A nanobody against a DjlA N-terminal domain protein

The nanobody covers a largely helical surface of the target, a co-chaperone DjlA N-terminal domain-containing protein from Myxococcota. The site combines hydrophobic side chains with a pair of arginines on one helix, several acidic residues on another, and the N-terminal segment.

Target sequence: MVASPATMMDDTLRRQVCRLIAGLVVSDDDLDEHEDAFIERLLTRFQIPSTDRDTIFPIVDRSEAAEAMQALPETIQLEAFDLLIEAAAADGKIAPEEREFLATVAAVVRVDSQALEARLEAAIARR

Starting nanobody: EVQLVESGGGLVQAGGSLRLSCVASGIGLSLFQMAWYRQPPGNERDWVATIFLSFTQYADSVKGRFTVSRDNAKNTLYLQMNSLEPEDTATYYCWDAWEEIWGQGTLVTVSS

The predicted pose of the binder on its target:
Amino acid sequence: MVASPATMMDDTLRRQVCRLIAGLVVSDDDLDEHEDAFIERLLTRFQIPSTDRDTIFPIVDRSEAAEAMQALPETIQLEAFDLLIEAAAADGKIAPEEREFLATVAAVVRVDSQALEARLEAAIARR
Amino acid sequence: EVQLVESGGGLVQAGGSLRLSCVASGIGLSLFQMAWYRQPPGNERDWVATIFLSFTQYADSVKGRFTVSRDNAKNTLYLQMNSLEPEDTATYYCWDAWEEIWGQGTLVTVSS
Repeated sequence: MVASPATMMDDTLRRQVCRLIAGLVVSDDDLDEHEDAFIERLLTRFQIPSTDRDTIFPIVDRSEAAEAMQALPETIQLEAFDLLIEAAAADGKIAPEEREFLATVAAVVRVDSQALEARLEAAIARR
Repeated sequence: EVQLVESGGGLVQAGGSLRLSCVASGIGLSLFQMAWYRQPPGNERDWVATIFLSFTQYADSVKGRFTVSRDNAKNTLYLQMNSLEPEDTATYYCWDAWEEIWGQGTLVTVSS
């Protein structure tokens, strides 16, 4: 049995993290086929019913990234950052817009540009 | 190829402790949600503990005795098991929510 027996994160926080990841990966609300599939997978994994898809829109844009990261509890900020790194590296390359988003949120968790690049390189190497 | 590899199982006396490890290799968002399950001999696989970012939850039967934690730098999930009882005897499996994959399992035997 692979069912997800419990979701420990409250519903609001799950949606906040989901919106942040979506904001990194997609550029606007008009999703192409790959972006749409990623969002559906993200909703499924975060146990957000597909009928609630609209709760993650509008997505966090790059200009709001630092504030969105700071809104998360401090206890999960670095872990959310690690998730963003993995999401950005998923297809083996980092788009310039993703890099800008990541640089902005890295400042919130006190990761400098050299450390950010090292994490991105490591994540890409993991594929 | 994403893989989960558990280790740390073995034979331990009742009242003892063990720490299990699950090393994740490959890519993905494995860090967001991982869990431990166990399968007692001849029984179904039961949920033990889940970690979602920094939040944790435990099955009632292990609450207070088991602690799940994660080291993201090492891509490793841990299960610290204290005050072990013979009823904890099982093969313990690591599970990753993003890829929906299981490890091979590690056997824990608790003798009375």

All structures and binding outcomes here are computational predictions, and none comes from an assay. Numbering runs sequentially along each chain and follows no antibody scheme. Each variant is built on and compared with the reference, meaning the best design so far.

1. Variant I27D+L53K+W95I. Predicted outcome: a large loss of affinity. In the starting design, binder L53 in CDR2 rests against target M9, V17 and E79, while binder I27 and W95 only graze the ends of the target chain. The variant has no reliable binding pose. Putting a charge into the partly hydrophobic site of L53 is a plausible cause, though the three substitutions cannot be separated.

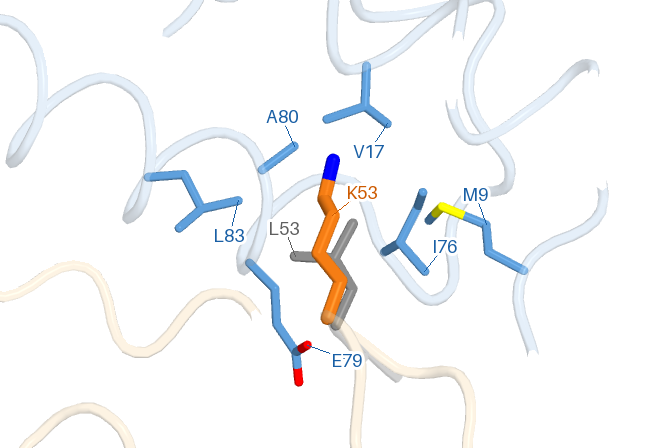
L53K laid onto the reference pose near target M9, V17 and E79, with the old side chain gray, the new one orange and target residues blue. The close-ups each come from a single predicted structure, whose polar contacts are dashed; only those that persist from model to model count as bonds in the text.

2. If S54G is engineered into this binder, the target is expected to find it an essentially unchanged partner. Binder S54 only brushes target T75, I76 and E79, and glycine keeps a light touch on E79. The serine side chain seems to contribute little. The starting design remains the reference.

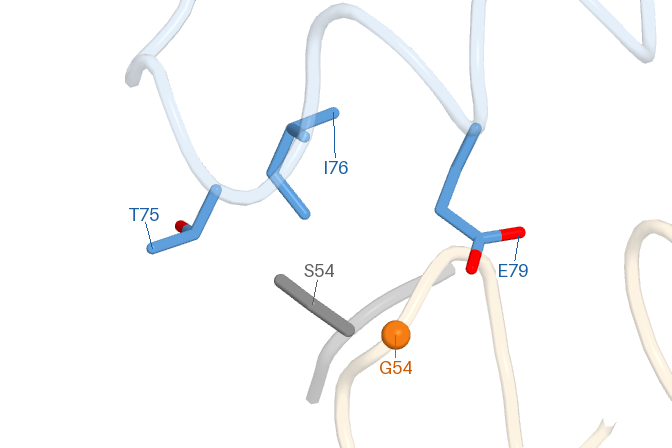
S54G beside target T75, I76 and E79.

3. What E99P does to predicted binding is reduce it sharply. Binder E99 in CDR3 forms a salt bridge with target R41, and with proline the complex cannot be modelled with confidence. Proline removes the charge and restricts the backbone next to binder W98, so either the lost pairing or a distorted loop could be responsible.

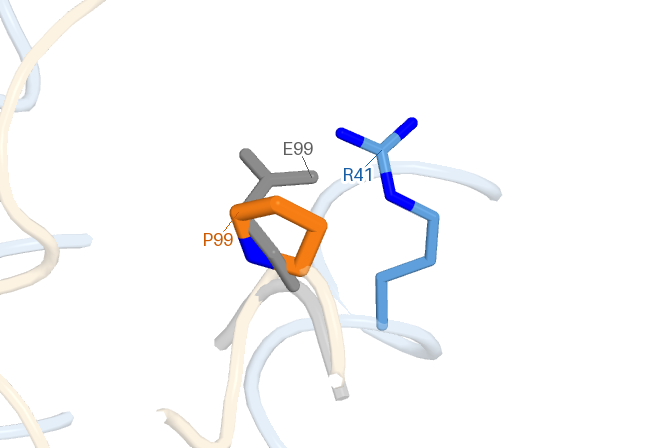
E99P with target R41.

4. The modelled interaction made by I27T+L31F+L53D loses much of its strength against the reference. Binder L31 originally lies against target D82, I27 is peripheral, and L53 meets target M9, V17 and E79. No dependable pose emerges for the variant. Aspartate at 53 would replace hydrophobic contact with a negative charge beside target E79, a likely penalty, although the other substitutions may add to it.

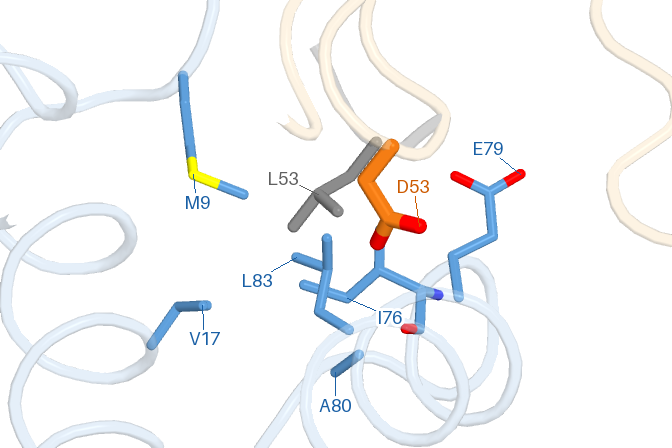
L53D laid onto the reference pose near target M9, V17 and E79.

5. In terms of predicted binding, I27L+S54N+A97G makes the binder superior to the reference. Binder L27 settles against target A90 and R127, where isoleucine only skimmed R126 and R127. Binder N54 hydrogen-bonds to the backbone of target T75, and G97 keeps alanine's backbone hydrogen bond to target R45. Elsewhere, binder S30 and L31 gain hydrogen bonds to target E86, while F32 loses contact with target L83. A better-seated CDR1 may explain the gain, but no single substitution can be credited. All three carry forward as the new reference.

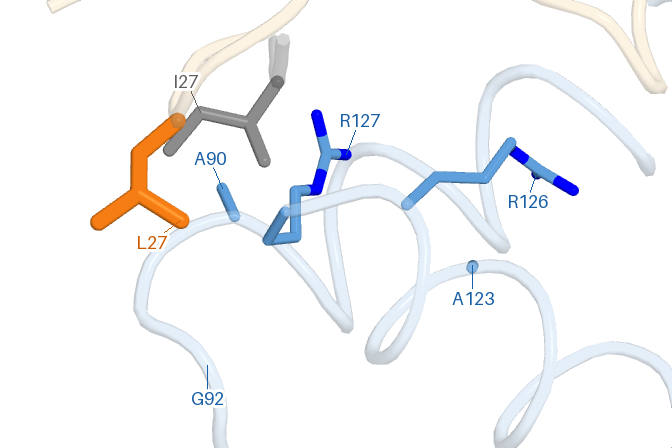
I27L with target A90, R126 and R127.

6. Here the binder carries L27R+F32L+F52Y, which underperforms the reference in predicted binding. Binder R27 only brushes target R126 and R127, giving up leucine's packing, perhaps through repulsion between like charges. Binder L32 keeps target R45 and F46 and adds L83, while Y52 keeps target M9 but exchanges M8 and F46 for R14. The CDR1 hydrogen bonds to target E86 also disappear, so several losses may contribute.

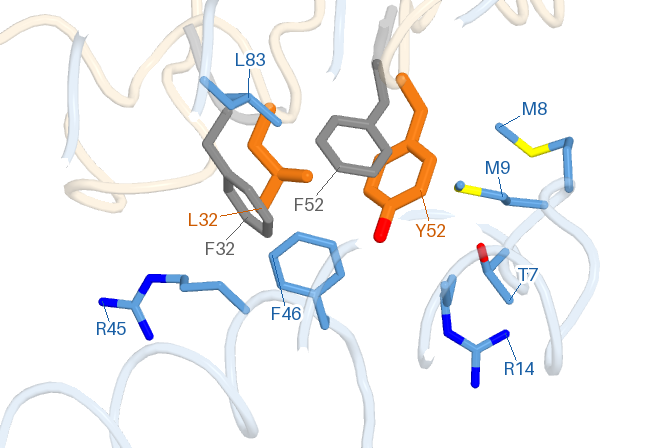
F52Y and F32L among target M9, R14, R45, F46 and L83.

7. Variant L53R. Predicted outcome: a large loss of affinity. In this reference, binder L53 lies against target I76 and E79, and arginine leaves no credible pose. This single substitution shows that position 53 matters by itself. Although target E79 offers an opposite charge, the site apparently needs a compact hydrophobic side chain more than a salt bridge.

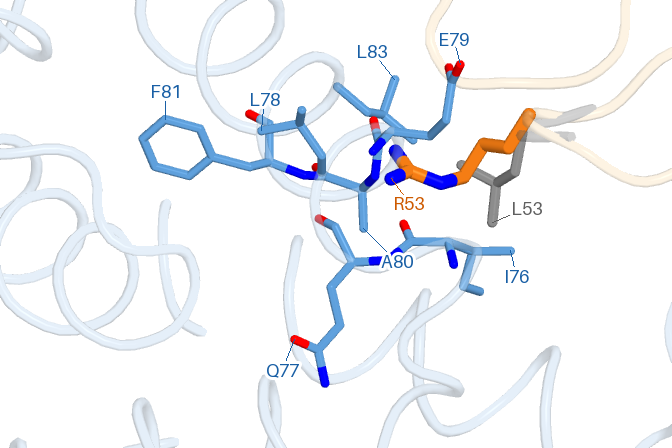
L53R laid onto the reference pose near target I76, E79 and L83.

8. If L29T+S30N+F32Y is introduced, the target is expected to find the binder a much looser partner. In the reference, binder L29 contacts target L83, E86 and A87, S30 hydrogen-bonds to target E86, and F32 leans on target R45 and F46. The variant cannot be placed reliably. Adding hydroxyl groups at two hydrophobic contacts while lengthening a hydrogen-bonding side chain probably disrupts the fit of CDR1.

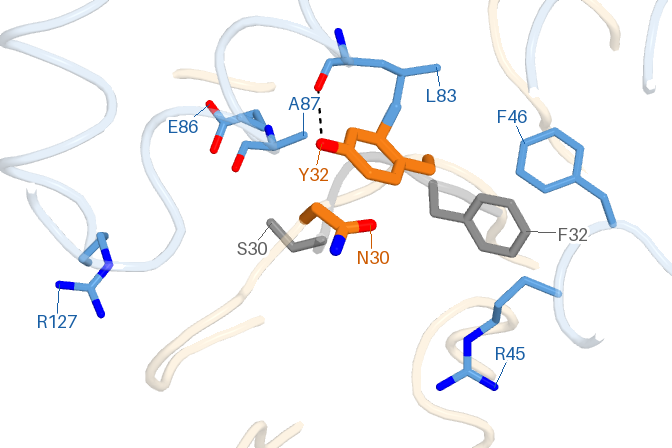
F32Y and S30N with target R45, F46, L83 and E86.

9. What L29H+F32I+L53H does to computed binding is reduce it severely. It replaces three hydrophobic contacts: binder L29 on target L83, E86 and A87, F32 on target R45 and F46, and L53 on target I76 and E79. With no trustworthy pose, the new contacts are unknown. The polar, flat ring of histidine is presumably a poor stand-in for either leucine.

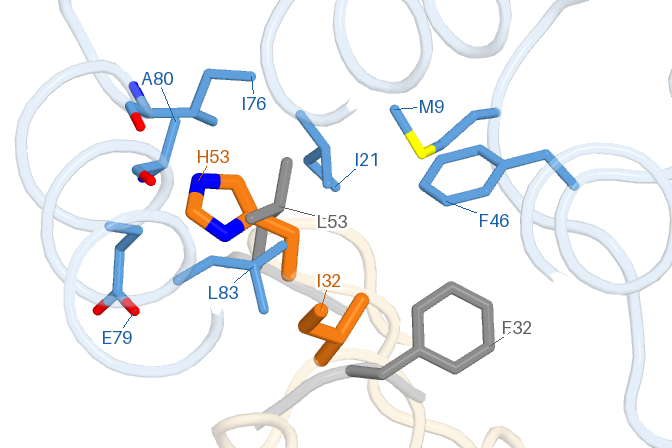
L53H and F32I laid onto the reference pose near target F46, I76 and E79.

10. The predicted interaction made by G28R loses strength against the reference. Binder G28 makes a backbone hydrogen bond to target R127, whereas arginine rests on target A90. Binder W47 gains contact with target V2, but N72 loses its hydrogen bond to target D82. Glycine may permit a loop shape that is worth more than the added packing.

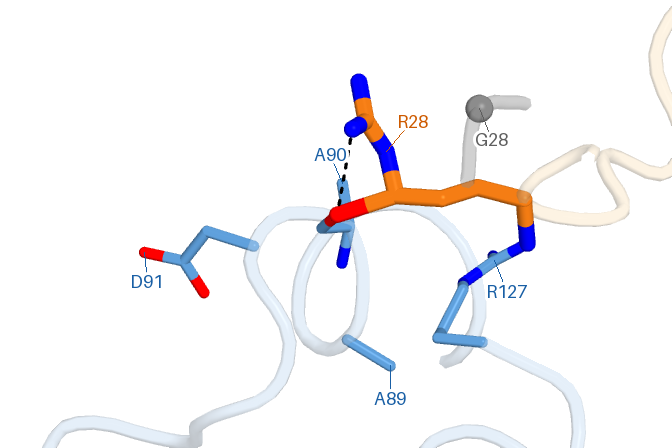
G28R beside target A90, D91 and R127.

11. In terms of predicted binding, E99D leaves the binder on par with the reference. Aspartate preserves the salt bridge to target R41 despite being one carbon shorter, suggesting that an acidic group of either length serves here. The reference keeps E99.

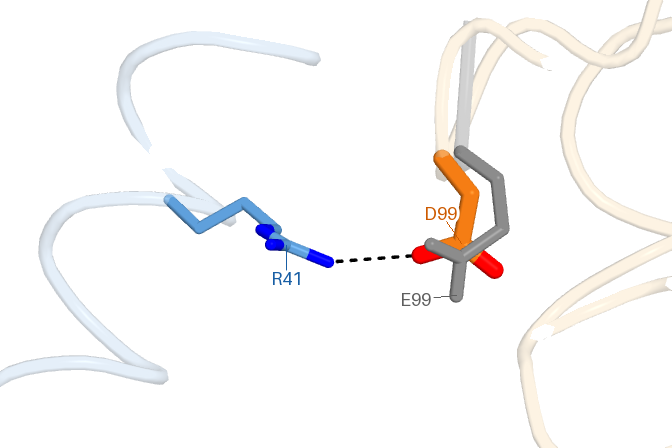
E99D with target R41.

12. Here the binder carries L53Y, which falls far below the reference in predicted binding. Leucine sits against target I76 and E79, while tyrosine yields no convincing complex. Since tyrosine is uncharged, charge cannot be the only difficulty at this position. Its bulky ring or its hydroxyl probably fits poorly where leucine lies.

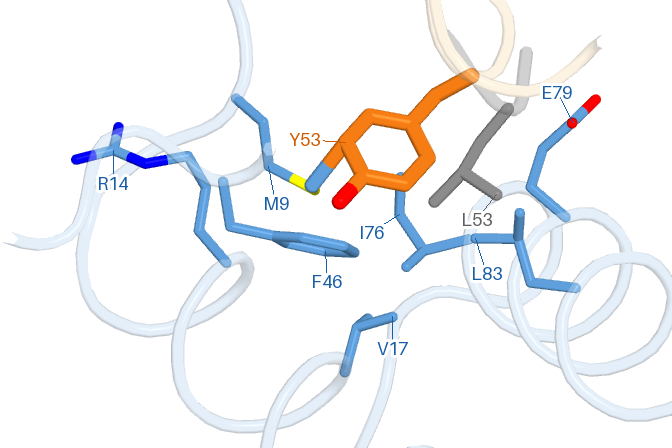
L53Y among target M9, V17, I76 and E79.

13. Variant L27T+L29V+S30E. Predicted outcome: a large loss of affinity. Binder L27 normally covers target A90 and R127, L29 covers target L83, E86 and A87, and S30 hydrogen-bonds to target E86. The variant's pose is uncertain. Shorter, beta-branched side chains may fail to reach the leucines' partners, and glutamate at 30 could repel target E86.

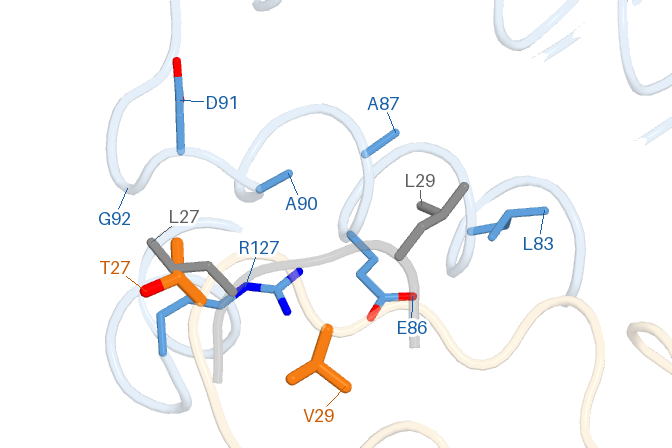
L29V and L27T laid onto the reference pose near target L83, A87, A90 and R127.

14. If G28W is engineered into the binder, the target is predicted to find it a looser partner. Tryptophan reaches target F38 and A90, but glycine's backbone hydrogen bond to target R127 goes, as does the packing of binder L27 on that arginine. As with G28R, a large side chain appears to gain surface contact at the expense of the loop's hold on target R127.

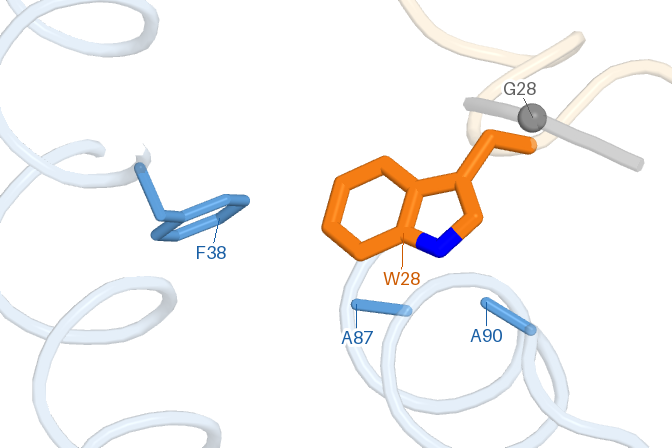
G28W with target F38, A87 and A90.

15. What T50V+L53Y+G97T does to predicted binding is reduce it greatly. In the reference, binder T50 touches target M8, L53 meets target I76 and E79, and the G97 backbone bonds to target R45. No reliable pose remains. L53Y alone already produces a loss of this size, so little can be learned about the other two substitutions.

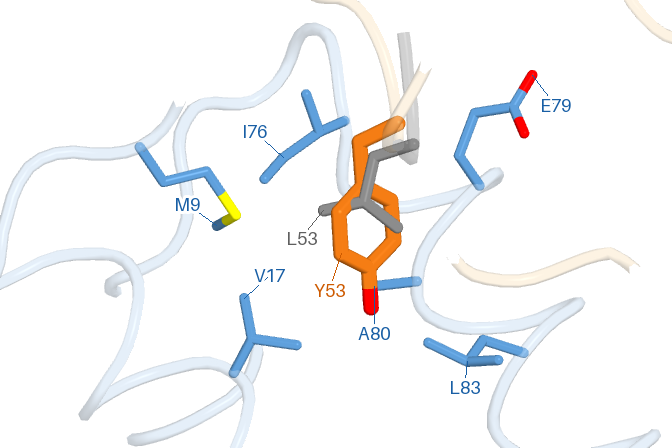
L53Y laid onto the reference pose near target M9, I76 and E79.

16. The modelled interaction made by N54G gains strength over the reference. Glycine gives up the hydrogen bond to the backbone of target T75 and only grazes E79. However, binder L53 now reaches target V17, Q33 meets target P5, and W47 meets target V2. A more flexible CDR2 may let L53 seat better. Because S54G makes no evident difference in the starting design, the benefit may come from removing asparagine or may depend on the other substitutions. This variant becomes the reference.

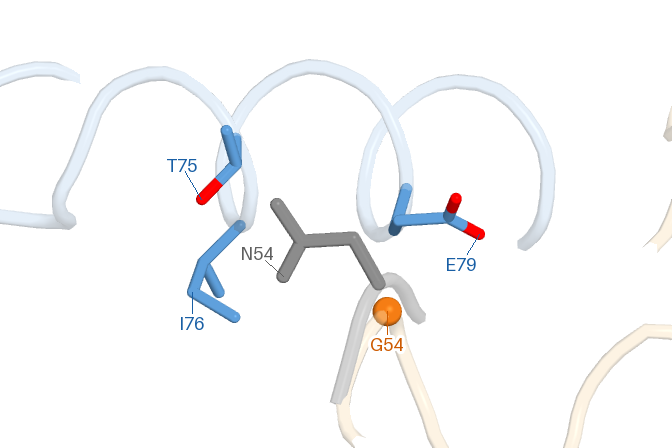
N54G beside target T75, I76 and E79.

17. In terms of predicted binding, L53K+G54A+G97Y makes the binder far inferior to the reference. Before the change, binder L53 contacts target M9, V17 and E79, G54 skims target E79, and G97 bonds through its backbone to target R45. Afterwards the binder cannot be positioned with confidence. Lysine at 53 is the leading suspect, given L53R, though replacing two glycines could also strain the loops.

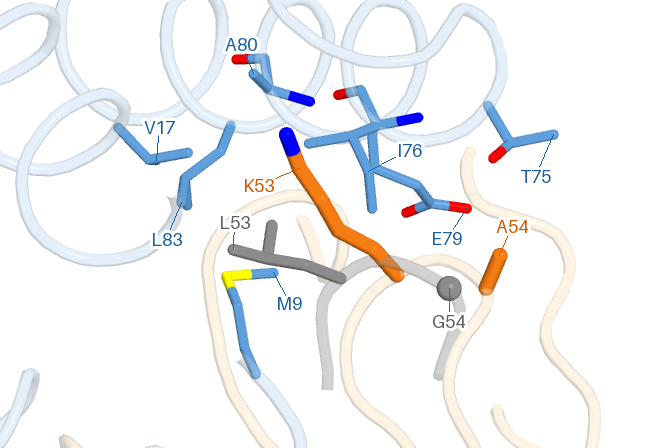
L53K and G54A laid onto the reference pose near target M9, V17, T75 and E79.

18. Here the binder carries W98N, which greatly underperforms the reference in computed binding. Binder W98 spreads across target F38, R41, L42 and R45 and makes a backbone hydrogen bond to R45. Asparagine gives no dependable pose, probably because a small polar side chain cannot replace a broad ring lying over hydrophobic residues and arginine stems.

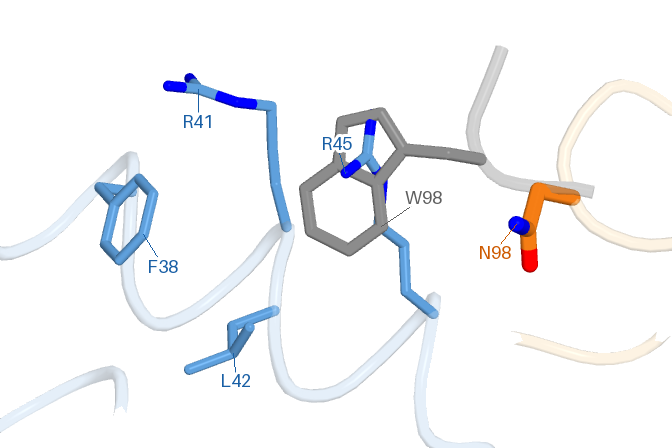
W98N with target F38, R41, L42 and R45.

19. Variant F52Y. Predicted outcome: a loss of affinity. Binder F52 nestles among target P5, M8, M9 and F46, whereas tyrosine retains only the two methionines. Binder W47 also loses target M1 and V2, T50 shifts from target A3 to P5, and L31 gains target L83. The added hydroxyl seems to displace the ring from its hydrophobic site, consistent with the loss of target F46 contact in variant 6.

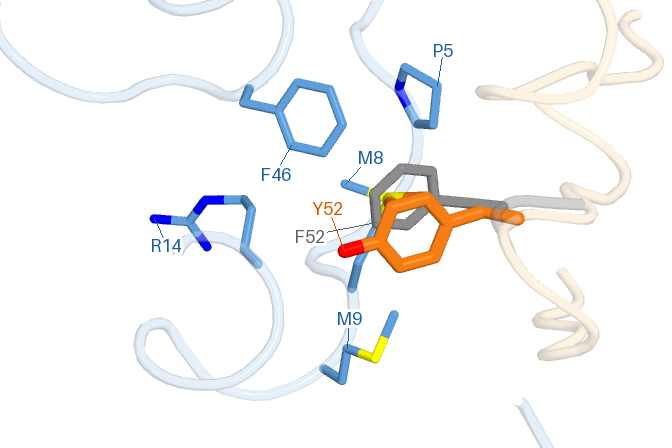
F52Y among target P5, M8, M9, R14 and F46.

The best design overall is variant 16, which differs from the start by I27L+S54G+A97G. It is predicted to bind far better than the starting nanobody, and its interface is modelled with confidence.

Final nanobody: EVQLVESGGGLVQAGGSLRLSCVASGLGLSLFQMAWYRQPPGNERDWVATIFLGFTQYADSVKGRFTVSRDNAKNTLYLQMNSLEPEDTATYYCWDGWEEIWGQGTLVTVSS

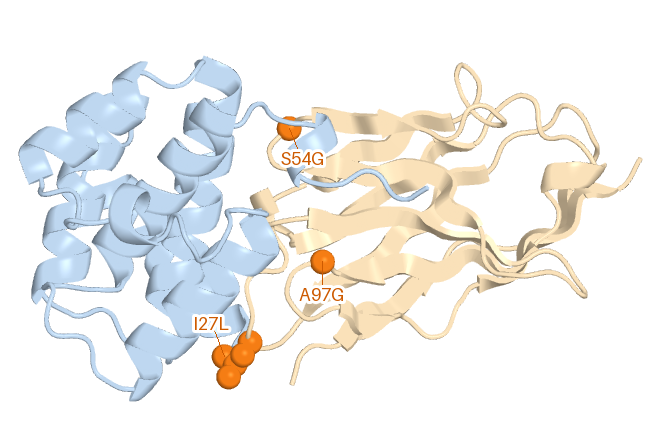
The whole final complex, with the target pale blue, the binder pale orange and the side chains that differ from the start as orange spheres.

The predictions favor a binder anchored by well-fitted hydrophobic side chains. Single substitutions give the clearest support for leucine at 53 against target M9, V17 and E79, tryptophan at 98 across target F38, R41, L42 and R45, and phenylalanine at 52 between the target's N-terminal segment and F46. Binder L27, L29 and F32 extend this packing, although their individual contributions are not isolated.

Around those anchors, the predictions favor an acidic residue at binder position 99 to pair with target R41. The best model also pairs binder E100 with target R45 and binder R70 with target E79, while binder S30 and the L31 backbone hydrogen-bond to target E86. Glycine suits binder positions 28 and 54 and is compatible with 97. The changes to avoid in the binder are charged, polar or bulky replacements for L53, a small polar residue at 98, tyrosine at 52, proline at 99 and large side chains at 28.